Side-chain replacements in a minibinder against an Hpt domain-containing protein

Target, an Hpt domain-containing protein from Pacificibacter: MINKKHSQTAIEQKLAQTLERTKQRFIVDLNHKIAEIETIQILIQNETERQNALARLAFITHRFSGIAATLGLQSIGDCAAEIEQQIASFIQTPTQLSILSGRIEKLLDLMEDAIVKAL

Starting binder, 64 residues: SRRLLADLLDAFDDDDDRSWKRIFRPFIEELRDLVEESGAGSERSPEIKRLLASIIDRAERALD

The site was almost entirely helical. The binder's first helix ran from target L43 and N46, past the charged K33, R56 and R63 and the nonpolar F26, F64, I67 and L71, to target I11 and L15. Its second helix lay near target Q8, L15, T70 and R63. All structures and outcomes here were computed predictions, untested by experiment. Each mutant was compared with its parent, the best design up to that point.

The first mutant changed E to Y at position 30, and predicted binding was greatly reduced. Binder E30 had hydrogen-bonded to target T18 and formed a salt bridge with target R21. The mutant could not be placed with confidence, so its contacts were unknown. Tyrosine's large ring may have fitted poorly at this polar spot.

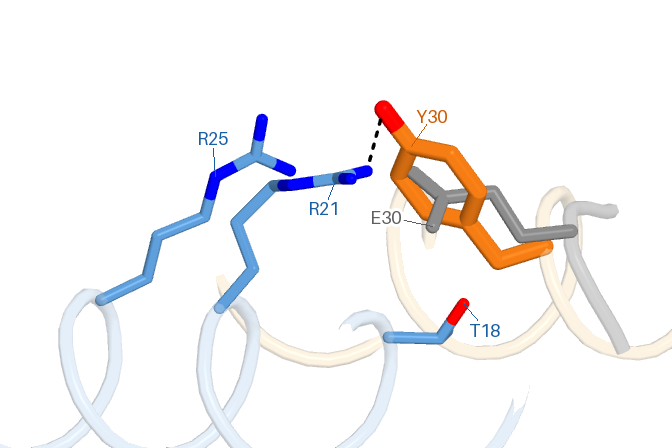
E to Y at position 30 near target T18, R21 and R25, with the old side chain gray, the new one orange and the target's residues blue. Each close-up shows one of several predicted models, with close polar atoms joined by dashes; the text follows the consensus of the predictions, so the two can differ.

Next came D to Y at position 16, F to Y at 24, L to D at 31 and L to I at 34. Predicted affinity fell sharply, and no reliable complex emerged. Binder D16 lost the charge that had paired with target K33 and R56, while position 24 gained a hydroxyl beside nonpolar target F26, I67 and L71. Positions 31 and 34 both lay near target L15. No single replacement could be blamed.

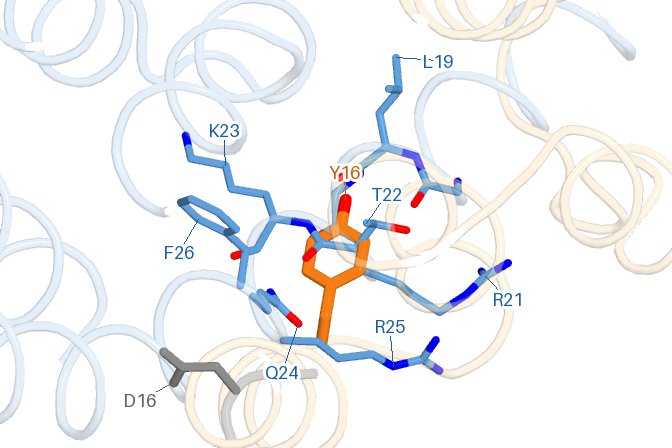
D to Y at position 16, overlaid on the parent's pose, with target T18 through F26.

Changing R to N at position 2 was predicted to be very harmful. Binder R2 had rested against target N46, and the mutant's position was uncertain. Asparagine is shorter and uncharged, but that modest contact did not explain so large a loss.

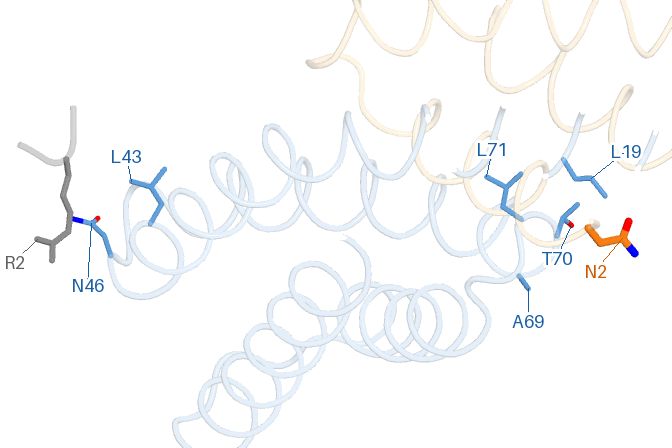
R to N at position 2, overlaid on the parent's pose, with target residues including L43 and N46.

A mutant with A to P at position 6, L to M at 51, I to V at 55 and L to Q at 63 was far inferior by the score and had no dependable placement. Binder L51 and I55 had both touched target L15, and I55 also met target T70. Valine may have reached less well, and proline may have disturbed the first helix, but these effects were not separated.

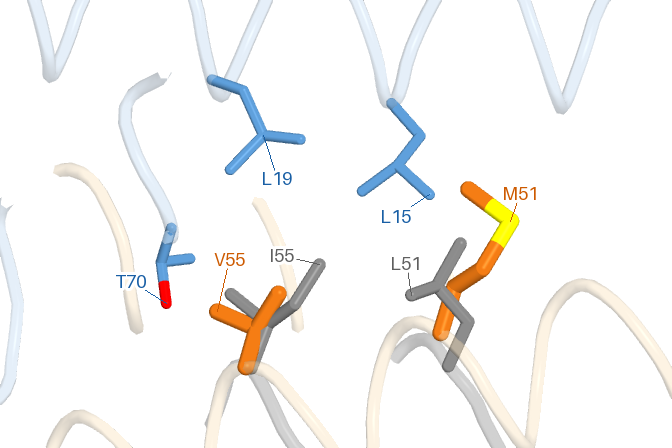
I to V at position 55 and L to M at 51, with target L15, L19 and T70.

With F to R at position 12, F to H at 27, L to D at 34 and L to Y at 51, predicted binding was much weaker. Binder F12 had lain against target A35 and E36, F27 against target T18, L19 and T22, and the two leucines against target L15. No trustworthy complex was obtained. Making so much of a greasy face polar or charged was a plausible cause.

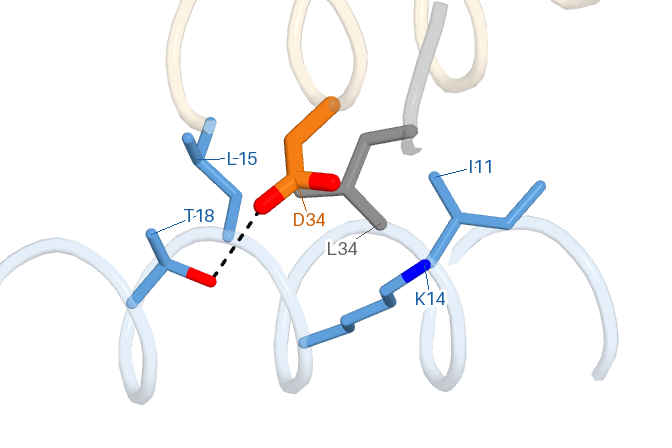
L to D at position 34, with target I11, K14, L15 and T18.

The replacement of A to W at position 62 lowered predicted affinity greatly and left the binding mode unresolved. Binder A62 had made a backbone hydrogen bond to target R63. Such a bond needs no particular side chain, so tryptophan may instead have upset the local packing or the helix end that presented it.

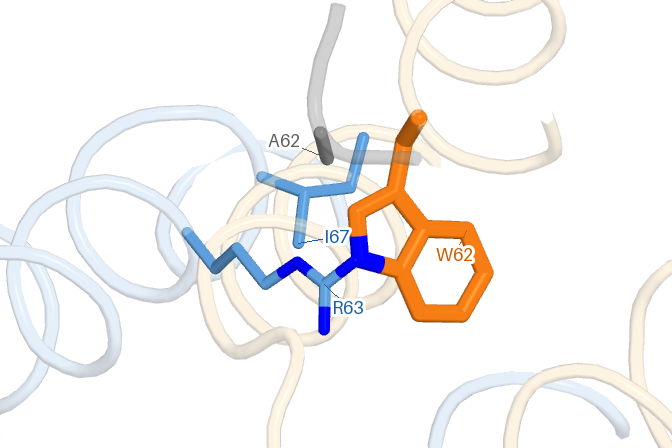
A to W at position 62, overlaid on the parent's pose, with target R63 and I67.

After F to L at position 12, predicted binding was essentially unchanged. Leucine covered target A35 and E36 as phenylalanine had, suggesting that an aromatic ring was unnecessary. Elsewhere, binder D16 gained a salt bridge with target R63, but binder D16 and D13 approached like charges at target D29 and E36, respectively, and binder L5 lost target T39. The parent was retained.

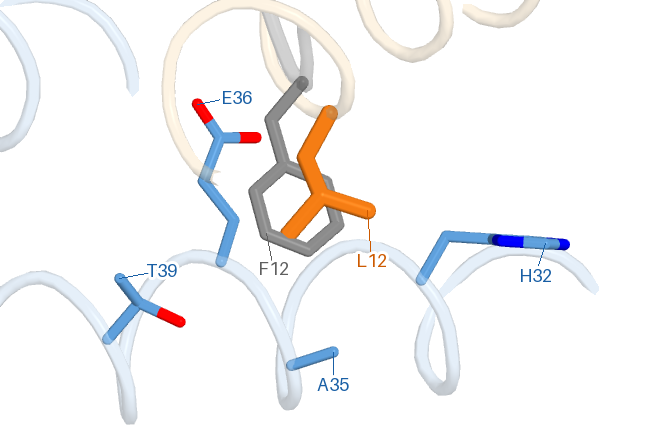
F to L at position 12, with target H32, A35, E36 and T39.

The combination of R to F at position 2, L to T at 31, L to Q at 34 and E to Q at 43 was predicted to be severely harmful, with no settled arrangement of the chains. It again removed the arginine beside target N46, made two leucines near target L15 polar, and neutralized a loop residue touching target K4. Several of these could have contributed.

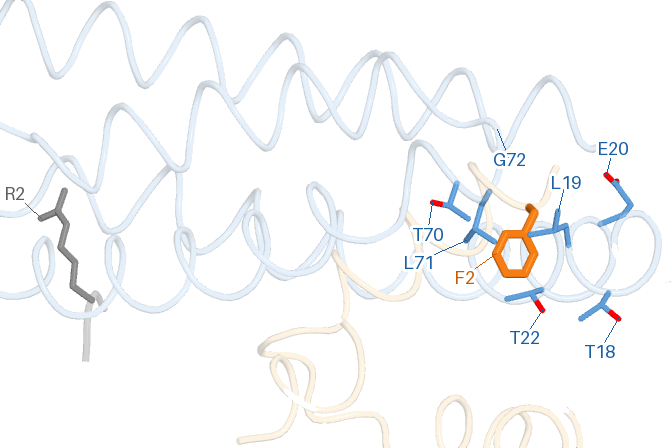
R to F at position 2, overlaid on the parent's pose, with target residues including L19, T22, T70 and L71.

For A to E at position 62, predicted affinity dropped steeply. A glutamate near target R63 might have offered a salt bridge, but no credible complex formed. Since both an aromatic and an acidic replacement fared badly, alanine's small size seemed to matter.

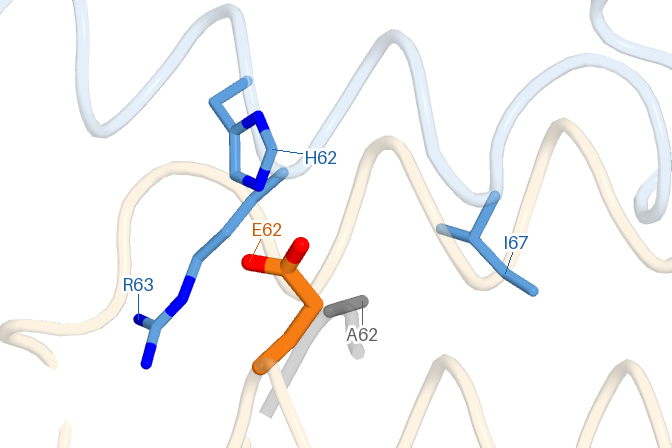
A to E at position 62, overlaid on the parent's pose, with target H62, R63 and I67.

Made alone, L to K at position 34 greatly reduced predicted binding and left the binder's location in doubt. Binder L34 had sat against target K14 and L15. Lysine would bring a positive charge beside the first and offer poorer nonpolar cover to the second. Every earlier mutant altered here had also done badly, even with isoleucine, though each had other replacements.

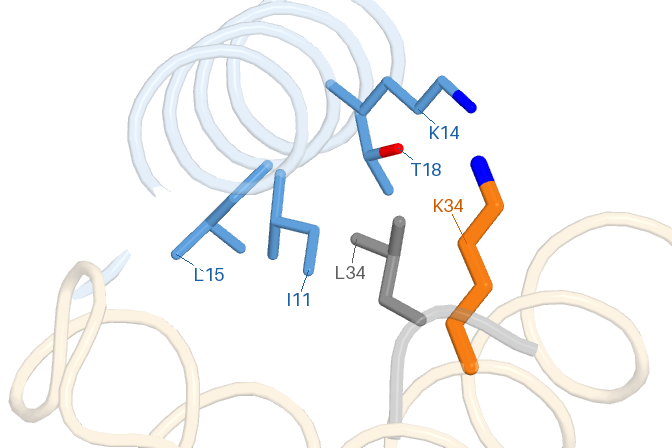
L to K at position 34, overlaid on the parent's pose, with target I11, K14, L15 and T18.

The mutant with I to D at position 48 was also far inferior by the score, and its placement was unreliable. Binder I48 had touched target Q8, near target I11 and E12. Aspartate removed nonpolar surface, may have been repelled by E12, and could have destabilized the binder's second helix.

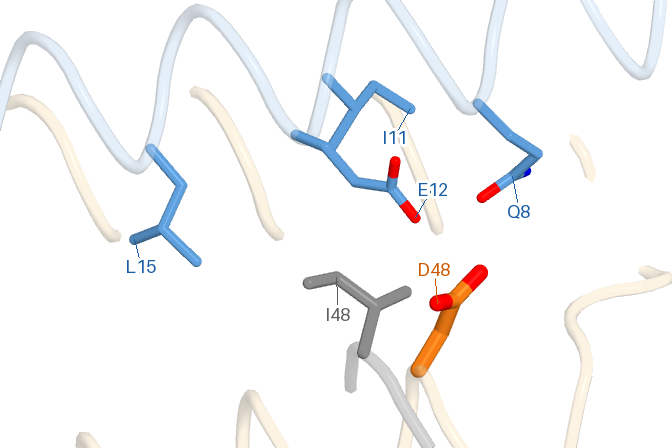
I to D at position 48, with target Q8, I11, E12 and L15.

With S to R at position 19, predicted binding was improved. Serine had hydrogen-bonded to target D29. Arginine lay along target D29 and H32 and hydrogen-bonded to H32 instead. Its greater reach probably helped by covering more of this polar patch, and its charge suited the nearby aspartate, although no salt bridge was seen. This mutant became the parent.

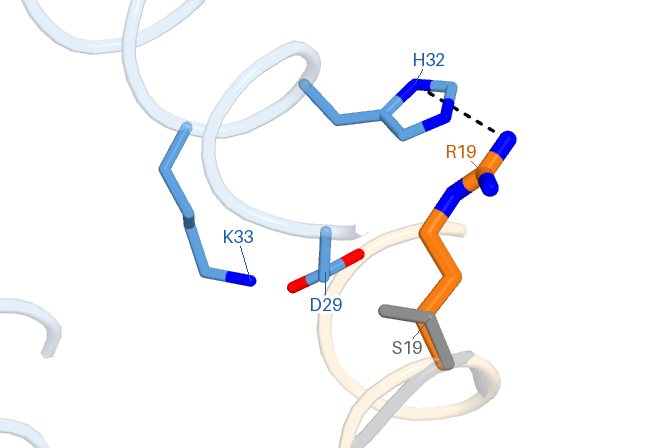
S to R at position 19, with target D29, H32 and K33.

On that parent, L to I at position 9, S to L at 38, I to L at 48 and L to I at 63 were made together, and predicted affinity rose. Binder I9 kept target I40, L43 and R56, gained T39, and gave up E36 and A53. Positions 38 and 48 had only grazed target I11. Both now pressed against it, as did binder L34, and binder L48 also met target E12. Binder S45 reached target Q8.

There were losses too: position 63 gave up its backbone hydrogen bond to target R63, and binder L51 and I55 left target L15. Better nonpolar cover of target I11 may have outweighed these, but no replacement could be credited alone. All four were carried forward with R19 in the new parent.

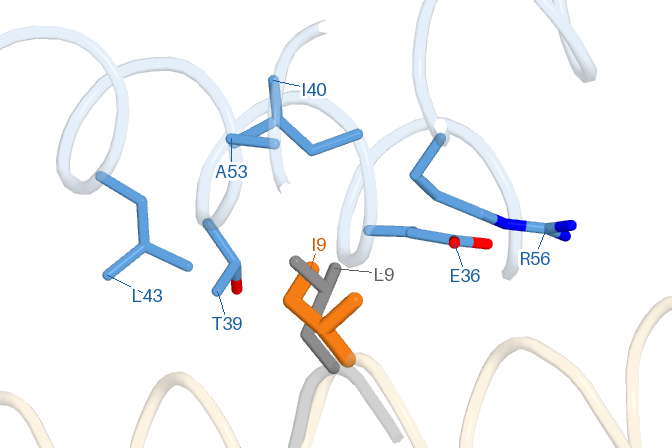
L to I at position 9, with target E36, T39, I40, L43, A53 and R56.

Combining D to F at position 13, I to Q at 23, F to M at 24 and F to T at 27 made predicted binding much weaker. Binder F13 touched target R56 and F59 but could not keep the salt bridge to R56, and binder Q23 only brushed the target. Binder M24 left target T22, F26, I67 and L71 for R25. Binder T27 hydrogen-bonded to target T22 and R25 but lost T18 and L19, while binder W20 lost target F64. The new hydrogen bonds apparently could not repay the combined losses.

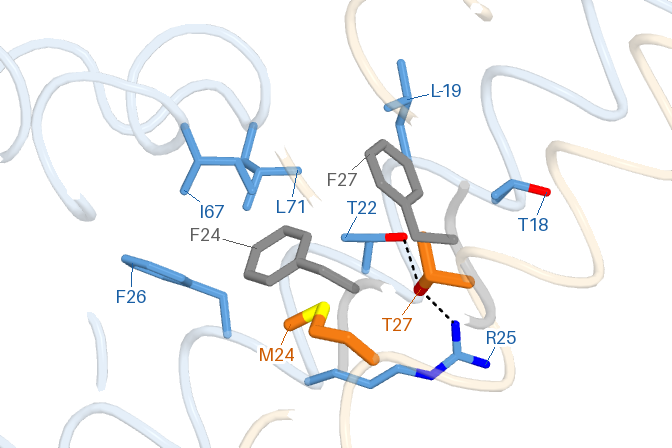
F to T at position 27 and F to M at 24, with target residues including L19, T22, R25, F26 and I67.

Another mutant carried D to T at position 16, E to R at 37, L to H at 48 and L to T at 52. Predicted binding was greatly reduced, and the complex was too uncertain to interpret. Binder D16 and E37 had formed salt bridges with target K33 and K14, respectively, and the leucines had covered target I11 and L15. Charge pairing and nonpolar cover were changed together, so their shares were unknown.

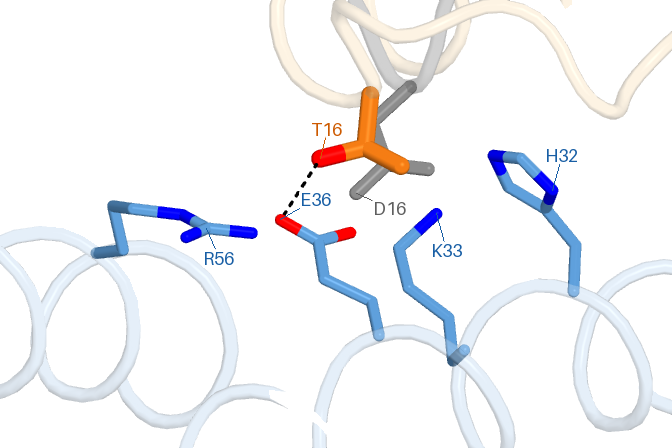
D to T at position 16, with target H32, K33, E36 and R56.

By itself, F to M at position 24 was predicted to be harmless. Of phenylalanine's partners, target T22, F26, I67 and L71, methionine kept only I67. Binder F27 also reached target I67, perhaps compensating, though binder W20 lost target F64 and binder I9 lost target R56. This replacement alone therefore did not explain the large loss in the earlier group containing it. The parent kept F24.

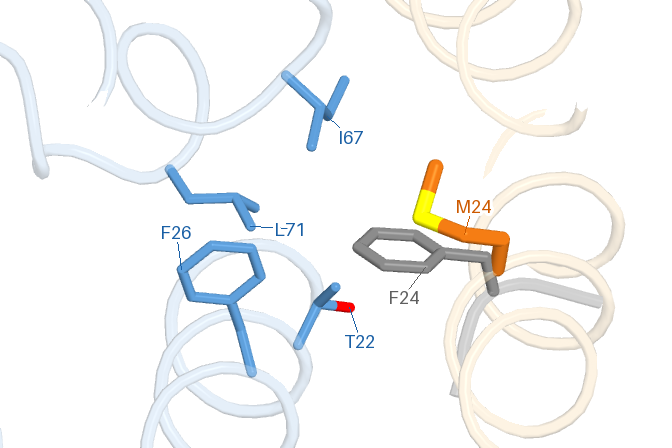
F to M at position 24, with target T22, F26, I67 and L71.

Changing R to Q at position 58 left predicted affinity about level. Arginine had only skimmed target G66, I67 and T70, whereas glutamine hydrogen-bonded to T70. A bond at the interface's edge may gain little over bonding to water. The replacement was not adopted.

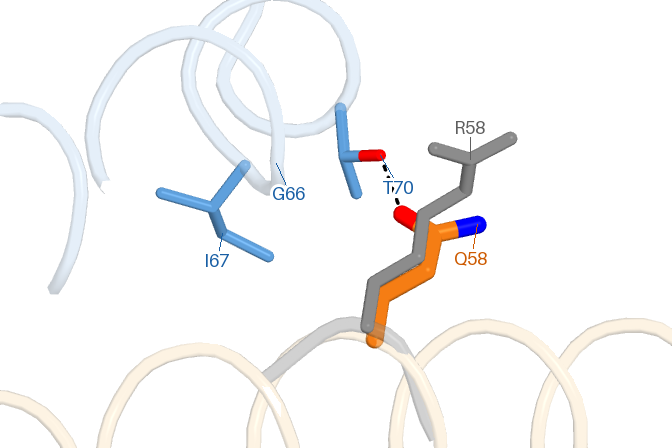
R to Q at position 58, with target G66, I67 and T70.

With E to H at position 30, predicted binding was practically unchanged, and the parent stayed. Histidine made only faint contact with target T18 and R21, losing both the hydrogen bond and the salt bridge, and binder R19 lost its hydrogen bond to target H32. These bonds were thus dispensable in this parent. Tyrosine's poor result may have reflected its bulk, though it was tested in the starting design.

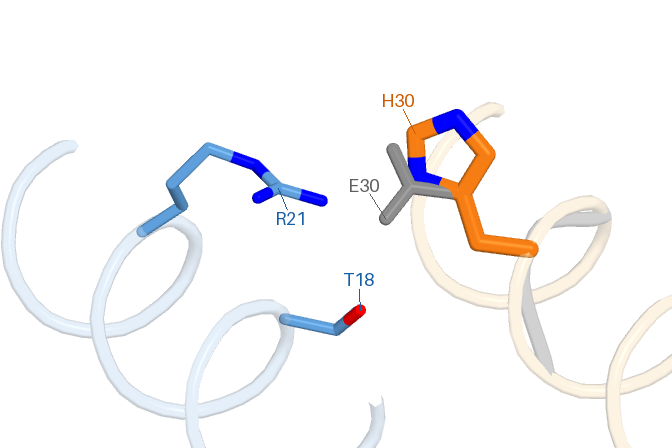
E to H at position 30, with target T18 and R21.

The best design carried I9, R19, L38, L48 and I63. It was superior to the start by the score, and its interface was predicted with confidence.

Final binder: SRRLLADLIDAFDDDDDRRWKRIFRPFIEELRDLVEELGAGSERSPELKRLLASIIDRAERAID

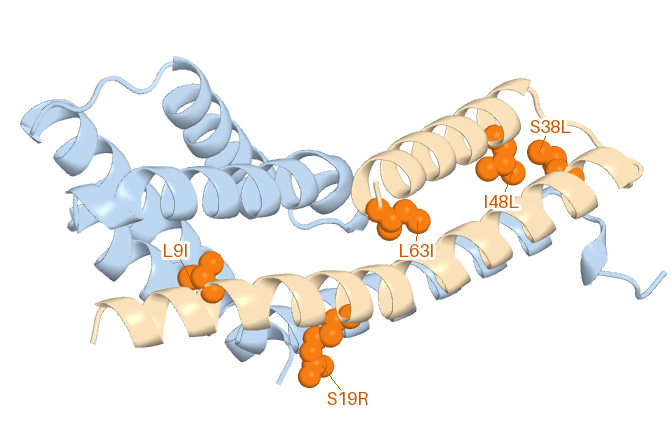
The whole final complex, with the target pale blue, the binder pale orange and the side chains that differ from the start as orange spheres.

Taken together, the predictions favored a long nonpolar face with polar partners alongside. Binder L5 and I9 covered target T39 and L43. Binder W20, F24 and F27 covered the central patch around target L19, F26 and I67, although W20 was never varied. Binder L34, L38, L48 and L52 covered target I11 and L15. Nonpolar substitutes were tolerated at binder positions 12 and 24.

Among polar positions, the predictions favored arginine at binder position 19, beside target D29 and H32, and keeping binder R2, for unclear reasons. Binder D13, D16, D17 and E37 paired with target R56, K33, R63 and K14, respectively, but none was tested alone. Binder position 62 did best with alanine, and position 58 accepted arginine or glutamine. The predictions argued against lysine at binder position 34, aspartate at 48, tyrosine at 30, larger side chains at 62, and making several nonpolar contacts polar at once.